How can a small helical protein grip a surface of strands and loops where charged side chains lie among nonpolar and aromatic ones? Covering the nonpolar groups is favorable, but every polar group that loses its water needs a new partner. That was the problem posed by a site on the molecular chaperone HtpG from Arcobacteraceae.

The target sequence, possibly a single domain of the protein, was: MSNNHKFTNELKQLVTNLKNKAYSNSEVFLKELLQNANEAVMKLKKLKQEDKYKQELKDWEGMLEVYFDKADGSITIVDNGIGMNKEELFELTHTLATQKAKDFLSSNSNKASKLGLYSLFLVGVKANIISKKLAEDTAYKWTSDEDGFTLAPCINDEGSGTVIYIKLKDEFAKDFTNKEKLKEYILPFKDSLSTNLYISYHEGLDEKIEKIN

The starting minibinder, 65 residues long, was: MSEREREVLSRFSYRRASRSRRALLAMLRRELGVEPSSEEEGLALWHAAERYFRDGDAEELARFL

Here is the predicted structure of the unmutated complex.
């Protein structure tokens, strides 16, 4: 009970609609998630100028990353921004998400817009989020399941930031585990991102990284 | 998996898992003495560990440990 949460009715209806209805712009999840990640990096960049954090963050450089794994059929969005604590992660995944679901469901549109985090269900069957807020000791993991989510502490020995793992639907796996297709989908909004953006993947045991802005 | 093995694995950051397969393998070698015999076996070990971290499925990983 304490770590397990059911979807509100509106969130359940939204997830069901995203699973069952075709949308012409499913790639928009990249824009929604990367713009949120960029904002998190910008918040931390502002804090870097304060005396309290200046020494701690002296070697920190803001980063956005789109990691894909073709064998797993997954895409992961990474930032090293300010991160979120438990309460903020719950607000994002439950309270704010419910309001966005209410608004979207009332629009009766075949184009996805303003879905925020839940835009990931345009292309994904399940997801988890690991986030650690600057200057806090505990990271938190959100994990989607059929009728809700879990939100629990987890171990993280790295700095602040957020990792969003998305297990892709079969029909989207090829497009979103392809470097050139990802570059094509990001191009229309790439200049709106003020943070260095990388695409990464593995070839065998070797990590490959390309800066795309 | 043994209690010690679970404790060692709990130290691995998911963020590190998504960025360096060699770092996970080095940790397993250092802490648990696990030494894959080839690059292919190392990749198989990595995928088994990733299933454990994401899904809690230890079946494949336990075979390496």
């Amino acid at each position: 009970m304490s770590n397990n949460h059911k979807f509100t009715n509106e969130l359940k209806q939204l997830v069901t609609n995203l699973k069952n209805k075709a949308y012409s712009n499913s790639e928009v999840f990249l824009k929604e998630l990367l713009q949120n990640a960029n904002e998190a990096v910008m918040k931390l960049k502002k804090l870097k100028q304060e005396d309290k954090y200046k020494q701690e963050l002296k070697d920190w450089e803001g980063m956005l990353e789109v990691y894909f794994d073709k064998a797993d059929g997954s895409i992961t969005i990474v930032d090293n921004g300010i991160g979120m604590n438990k309460e903020e992660l719950f607000e994002l995944t439950h309270t704010l998400a419910t309001q966005k679901a209410k608004d979207f469901l009332s629009s009766n549109s075949n184009k996805a817009s303003k879905l925020g985090l839940y835009s990931l269900f345009l292309v994904g069957v399940k997801a988890n989020i690991i986030s650690k807020k600057l200057a806090e000791d505990t990271a938190y993991k959100w994990t989607s399941d059929e009728d809700g989510f879990t939100l629990a502490p987890c171990i993280n020995d790295e700095g602040s930031g957020t990792v969003i793992y998305i297990k892709l639907k079969d029909e989207f796996a090829k497009d979103f585990t392809n470097k050139e297709k990802l570059k094509e989908y990001i191009l229309p909004f790439k200049d709106s991102l003020s943070t260095n953006l990388y695409i990464s993947y593995h070839e065998g045991l070797d990590e490959k990284i390309e800066k795309i802005n | 998996m043994s209690e010690r093995e679970r404790e060692v694995l709990s130290r691995f950051s998911y963020r590190r898992a998504s960025r360096s397969r060699r770092a996970l393998l080095a940790m397993l070698r250092r802490e648990l003495g696990v030494e894959p015999s080839s690059e292919e076996e190392g990749l198989a070990l990595w995928h088994a560990a990733e299933r454990y971290f994401r899904d809690g499925d230890a079946e494949e990983l336990a075979r390496f440990l």

All structures and binding effects here, however plausible, were predicted rather than measured. Each mutant was made from, and compared with, the best binder so far, called the working design.

The first mutant combined Arg21→Ile and Leu43→Glu. Arg21, in binder helix 3, had formed a salt bridge with target Asp69, lain against target His202 and Leu205, and hydrogen-bonded to the backbone of target Gly204. Leu43, in helix 4, had also touched Leu205. By prediction, this was probably a worse binder, and it was dropped. No reliable pose emerged, though losing polar contacts or putting a charge beside a leucine could each have been costly.

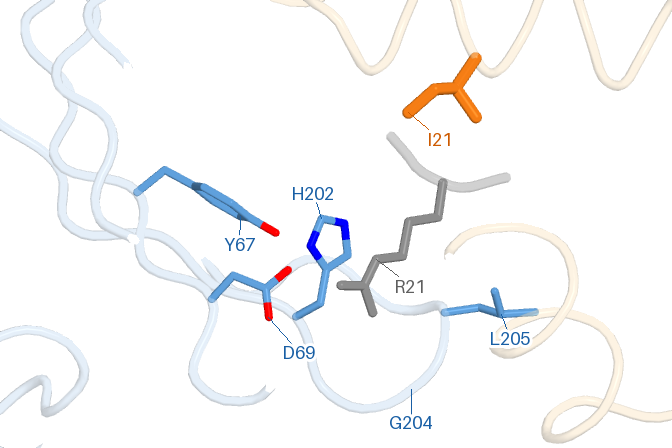
Arg21→Ile is overlaid on the earlier pose, with the old side chain gray, the new one orange, and target Tyr67, Asp69, His202, Gly204 and Leu205 blue. Only one of the repeated predictions is pictured each time, with dashes for its possible hydrogen bonds; the discussion ignores those that don't recur across predictions.

Leu25→Met changed a helix 3 residue that rested on target Leu205. In the modelled complex the mutation reduced affinity, so leucine stayed. The binder's placement was uncertain, but a flexible methionine may have fitted less well than a compact, branched side chain.

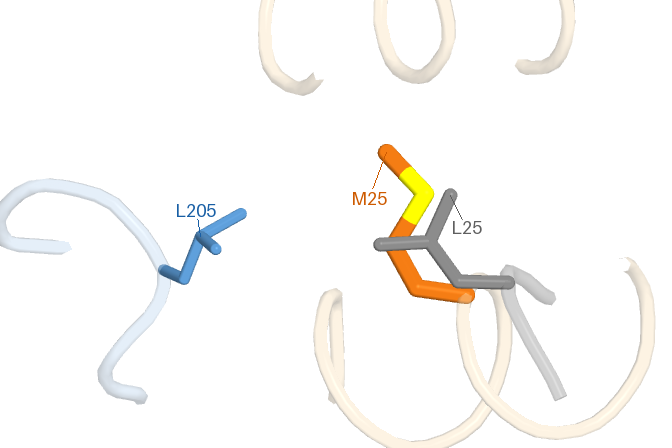
Leu25→Met is shown with target Leu205.

Ser20→Glu came with Arg21→Met. Ser20, in a binder loop, had grazed target His202 and Glu207, while Arg21 held its salt bridge to target Asp69. Binding was expected to be weaker than the working design's, and neither mutation was kept. Without a trustworthy pose, one could only suspect that adding a negative charge while removing a positive one suited this acidic region poorly.

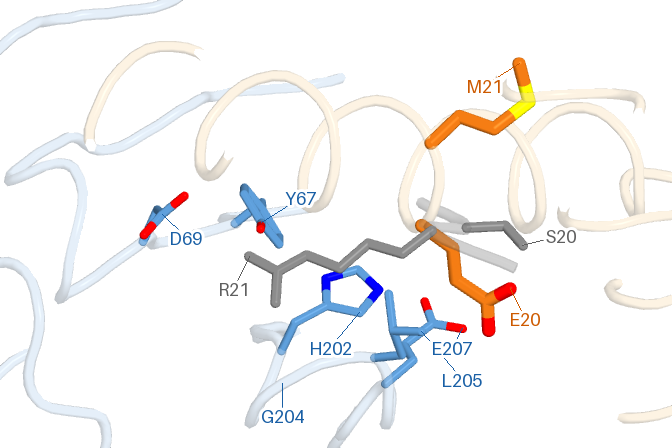
Ser20→Glu and Arg21→Met are shown with target Asp69, His202, Leu205 and Glu207.

Arg21→Gln altered the same partner of target Asp69, this time alongside Arg54→His. Arg54, in helix 4, had paired with target Asp72 and met target Tyr165 through both packing and a hydrogen bond. The bottom line was predicted binding essentially unaffected, and the working design stood. In a shifted pose, Gln21 still lay against target His202 and Leu205, while His54 touched Tyr165 and made a backbone hydrogen bond to target Asn128. Binder Arg15 and Arg16 gained contacts, which may have offset the lost salt bridges.

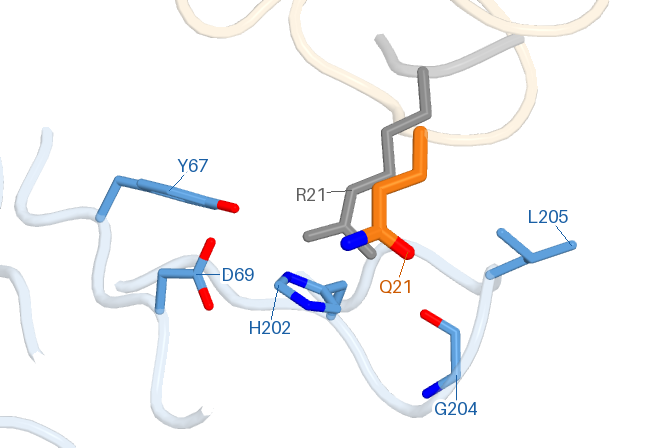
Arg21→Gln is shown with target Asp69, His202, Gly204 and Leu205.

Arg22→Tyr replaced a helix 3 residue that leaned on target Leu205 and formed a salt bridge with target Asp206. The prediction marked it as probably a worse binder, and it was set aside. Its contacts could not be assigned, but tyrosine offered no positive charge for the aspartate, a plausible cause.

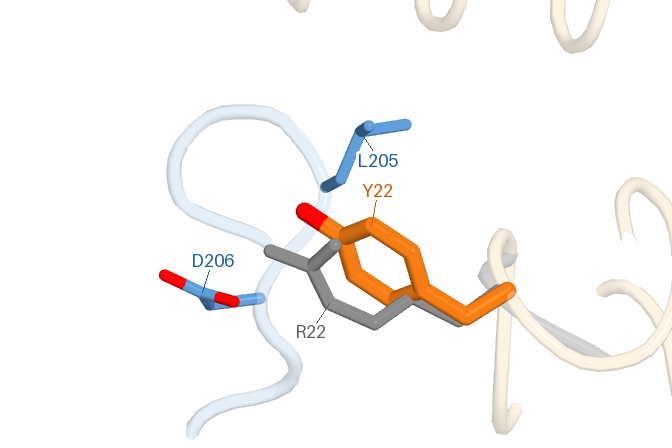
Arg22→Tyr is overlaid on the earlier pose beside target Leu205 and Asp206.

Ser13→Leu was paired with Arg21→Glu. The binder's loop residue Ser13 had touched and hydrogen-bonded to target Glu158, and Arg21 had paired with target Asp69. Together the mutations were computed to reduce affinity and were discarded. The pose was unresolved, although leucine's lack of a hydroxyl and repulsion between glutamate and Asp69 were both reasonable suspects.

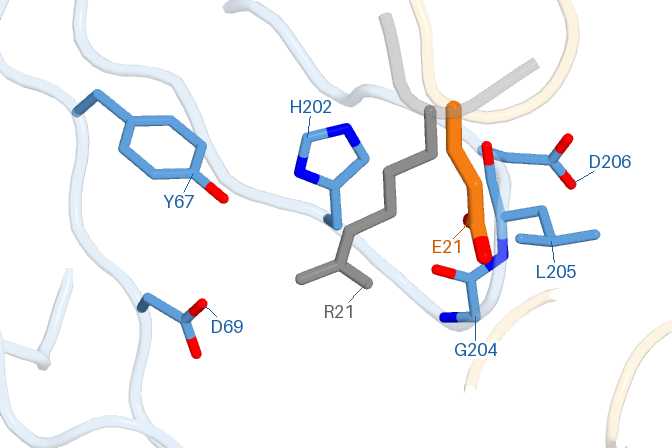
Arg21→Glu is overlaid on the earlier pose near target Asp69, His202, Leu205 and Asp206.

Ser20→Asn changed only the loop residue that brushed target His202 and Glu207. Expected binding was on par with the working design's, which was retained. Asparagine found no lasting partner, and binder Ser13 lost its packing against target Glu158. The light contacts of Ser20 apparently mattered little.

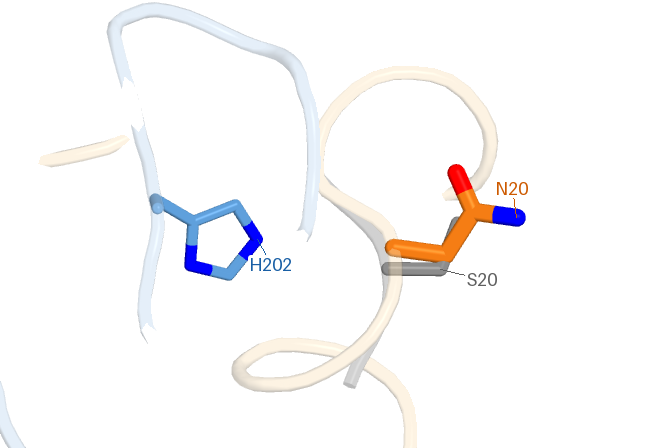
Ser20→Asn is shown with target His202.

Arg29→Ala and Phe53→Leu came next. Arg29, in helix 3, had no stable contact with the target, and Phe53, in helix 4, made a backbone hydrogen bond to target Lys141. The predicted result was improved binding, and this became the working design. Ala29 made no stable contact either, Leu53 kept the backbone bond, and binder Ser13 stopped packing against target Glu158. These contacts did not explain the gain.

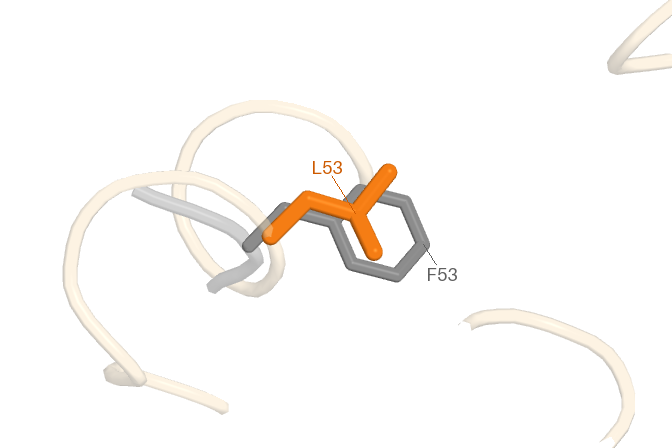
Phe53→Leu is shown, with no target residue near enough to draw.

Ala17→Ile was combined with Glu39→Gln. Ala17, in helix 2, lacked a regular target partner, whereas Glu39, in helix 4, lay against target Leu205. This was probably a worse binder, according to the prediction, and was not kept. Ile17 found no partner, Gln39 still touched Leu205, and binder Ser13, Arg15 and Arg16 even gained contacts with target Glu158, leaving the loss unexplained.

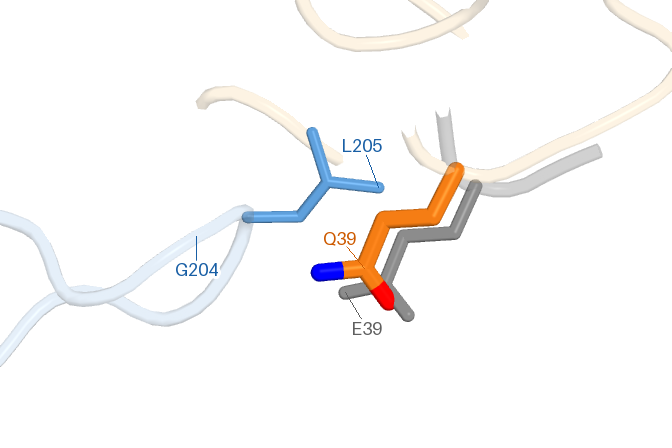
Glu39→Gln is shown with target Gly204 and Leu205.

Leu25→Phe put an aromatic ring where the binder's leucine had met target Leu205. In the modelled complex it reduced affinity sharply, and it was rejected. No dependable pose was found. Since methionine had also fared poorly, the position seemed to need leucine's shape as well as its nonpolar character.

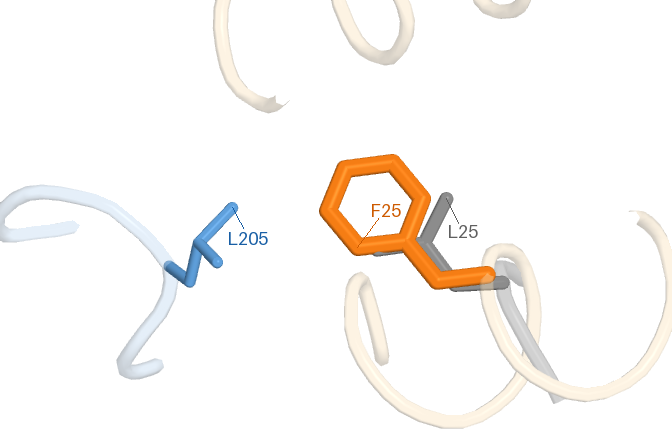
Leu25→Phe is shown with target Leu205.

Ser18→Leu changed a helix 2 residue with no persistent target contact. Binding was expected to be far stronger than the working design's, and the mutant took its place. Leu18 settled against Tyr67 and Thr76 on the target's strands and made a backbone hydrogen bond to target His202. It probably helped by covering an aromatic ring and a methyl group that serine was too small and polar to shield. Binder Arg15 and Arg21 also gained hydrogen bonds, and binder Glu50 no longer sat close to target Asp69, although Arg54 lost its salt bridge to target Asp72.

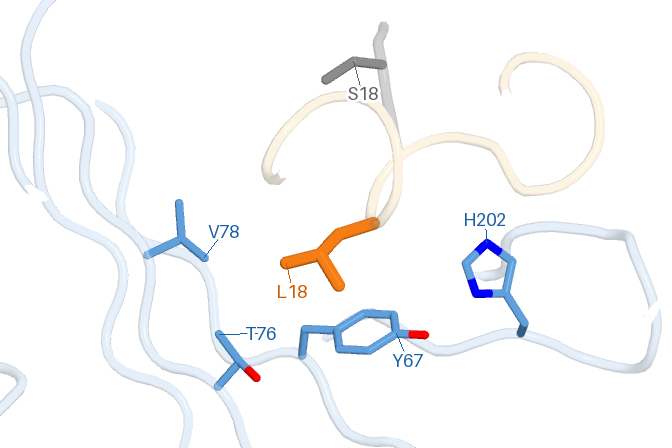
Ser18→Leu is shown with target Tyr67, Thr76, Val78 and His202, the old binder overlaid on the new pose.

Met27→Tyr accompanied Gly56→Asp. Met27, in helix 3, had no steady partner on the target, and the loop residue Gly56 only skimmed target Lys141. The bottom line was improved predicted binding, and both mutations were carried forward. Asp56 formed a salt bridge with Lys141, which also bonded to the backbone of binder Leu53, while Tyr27 made no lasting contact. The new charge pair was the likelier cause, though it was never tested alone.

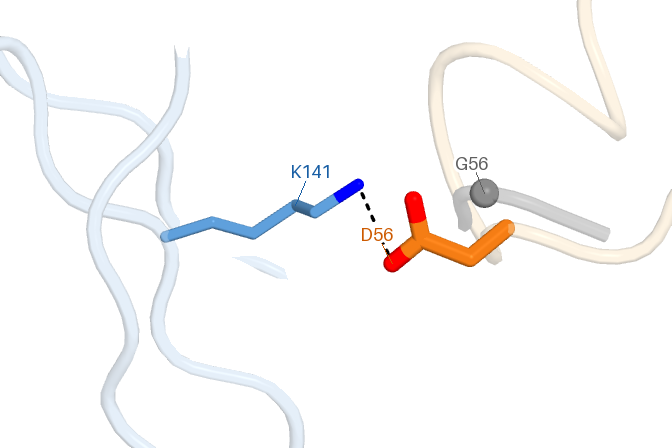
Gly56→Asp is shown with target Lys141.

Leu18→Ser and Leu53→Phe restored two starting residues. Leu18 had been covering target Tyr67 and Thr76, and Leu53 bonding through its backbone to target Lys141. The prediction pointed to a far worse binder, so both leucines stayed. Phe53 kept the backbone bond, but Ser18 scarcely reached target Tyr67 and His202, and binder Arg15 lost contact with target Val78 and Asp79. Given its earlier effect alone, position 18 probably accounted for much of the loss.

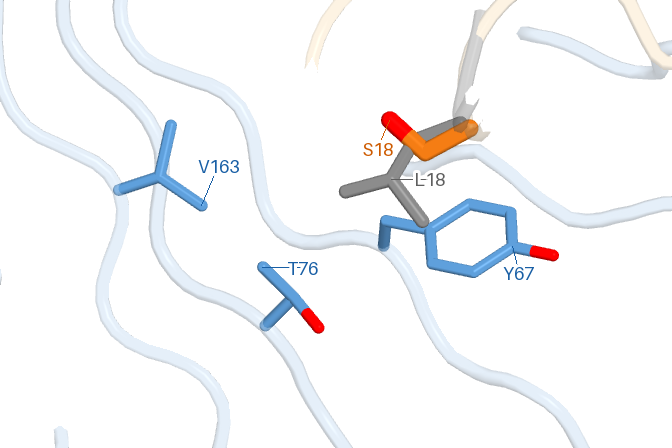
Leu18→Ser is shown with target Tyr67, Thr76 and Val163.

Glu39→Asp and Arg54→Met both fell in helix 4. Glu39 had touched target Leu205. Arg54 had rested on target Asn128 and Tyr165, with backbone hydrogen bonds to target Asn128 and Lys141 and its charge near that of target Lys126. The pair was computed to lower affinity and was dropped. Both new residues preserved the packing, but the backbone bond to Asn128 disappeared, as did the contact between binder Tyr14 and target Ile130. Those losses may have outweighed new polar contacts elsewhere, though neither mutation could be singled out.

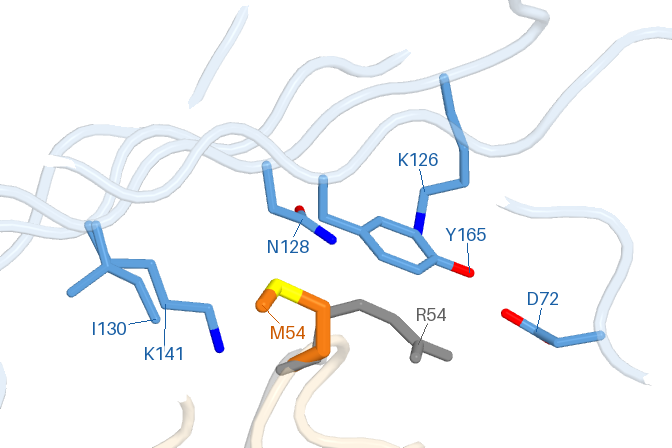
Arg54→Met is shown with target Lys126, Asn128, Ile130, Lys141 and Tyr165.

Arg15→His replaced a helix 2 residue that lay across target Val78 and Val163, formed a salt bridge with target Glu158, and hydrogen-bonded to the target backbone at Asp79, Gly159 and Ser160. Expected binding was far weaker than the working design's, and arginine was retained. His15 touched Val78 and hydrogen-bonded to target Glu65, but the original polar network was gone. Histidine, shorter and mostly uncharged, presumably could not sustain it.

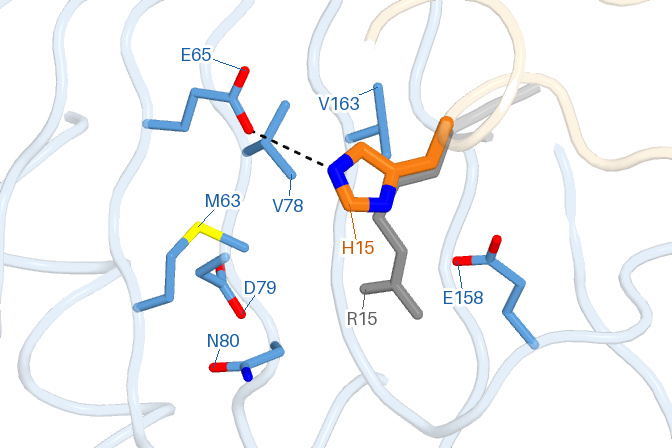
Arg15→His is shown with target Glu65, Val78, Asp79, Glu158 and Val163.

Arg15→Tyr placed a larger ring at the same position, where arginine had linked the target's valines, backbone and Glu158. The prediction came down to poorer binding, and the working design stood. Tyr15 kept only the contact with target Val78. Both substitutions suggested that the site favored arginine's long nonpolar stem together with its charged, hydrogen-donating tip.

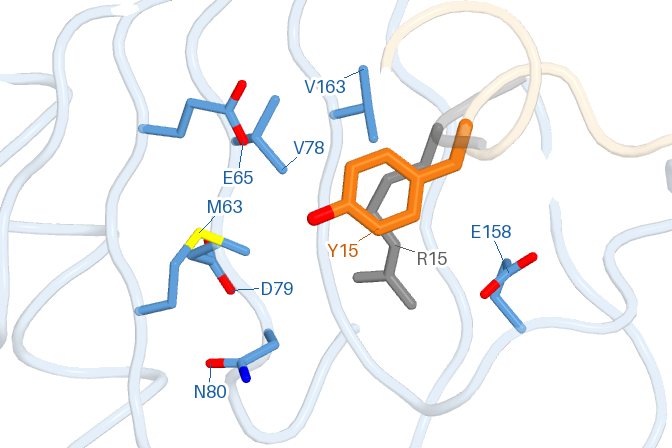
Arg15→Tyr is shown with target Val78, Asp79, Glu158 and Val163.

Leu53→Phe was then made alone, at the residue whose backbone bonded to target Lys141. As modelled, it was probably a worse binder, and leucine remained. The backbone bond survived, but binder Leu18 lost target Thr76, and binder Glu50 sat near target Asp69 instead of Asp72. Leucine's advantage was therefore likely indirect, perhaps a matter of how the helices were seated.

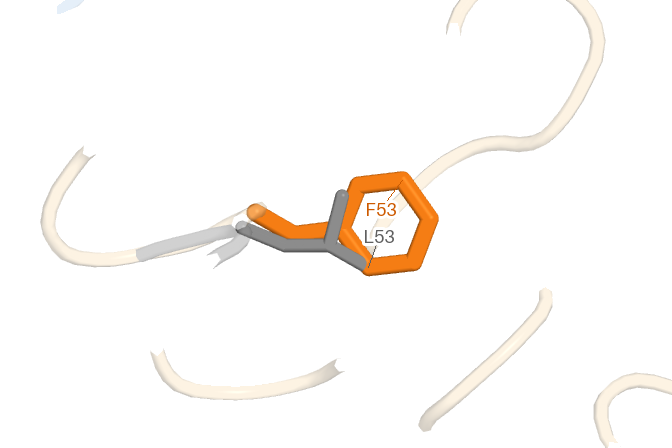
Leu53→Phe is shown, with no target residue close enough to include.

Glu50→Met replaced a helix 4 carboxylate that lay near the like charge of target Asp72. In the modelled complex the mutation enhanced affinity, and it was kept. Met50 made no stable target contact, so relief of repulsion was the likely reason. Binder His47 gained a hydrogen bond to target Asp69, binder Arg19 took over the backbone bond to target His202 from Leu18, and binder Leu25 lost its contact with target Leu205.

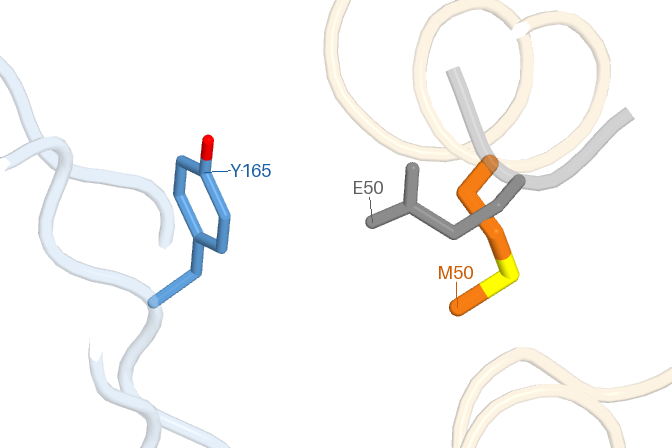
Glu50→Met is shown with target Tyr165.

That mutant was the best design overall, with a confidently modelled interface and predicted binding far better than at the start. It carried Ser18→Leu, Met27→Tyr, Arg29→Ala, Glu50→Met, Phe53→Leu and Gly56→Asp.

Its sequence was: MSEREREVLSRFSYRRALRSRRALLAYLARELGVEPSSEEEGLALWHAAMRYLRDDDAEELARFL

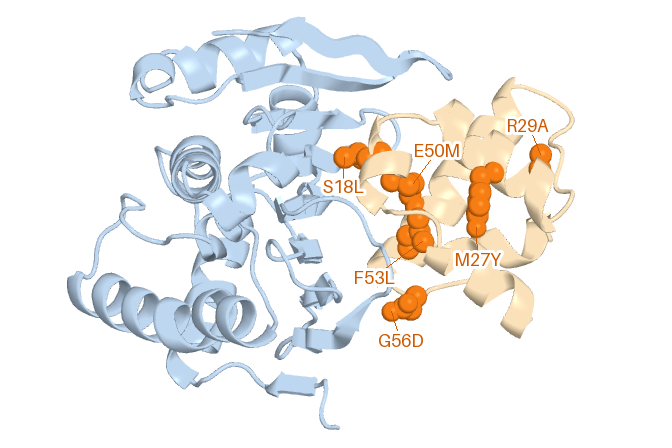
The whole final complex is shown with the target pale blue, the binder pale orange, and side chains that differ from the start as orange spheres.

Above all, the predictions favored a binder anchored through helix 2, with leucine at position 18 covering target Tyr67 and Thr76, and arginine at 15 reaching across target Val78 and Val163 to the backbone beyond. Around target Leu205, they favored keeping binder Arg21 and Arg22, which also paired with target Asp69 and Asp206, and leucine at 25, although its contact was absent from the final model. Binder Glu39 and Leu43 touched Leu205 too, and binder Arg54 rested on target Asn128 and Tyr165, but these, like Arg21, were changed only in combination. Leucine was preferred to phenylalanine at 53, neutral methionine to glutamate at 50, and, less certainly, aspartate to glycine at 56 beside target Lys141.

The predictions argued against rings in place of binder Arg15 or Arg22, a small polar residue at 18, methionine or phenylalanine at 25, and carboxylates close to the target's Asp69 and Asp72.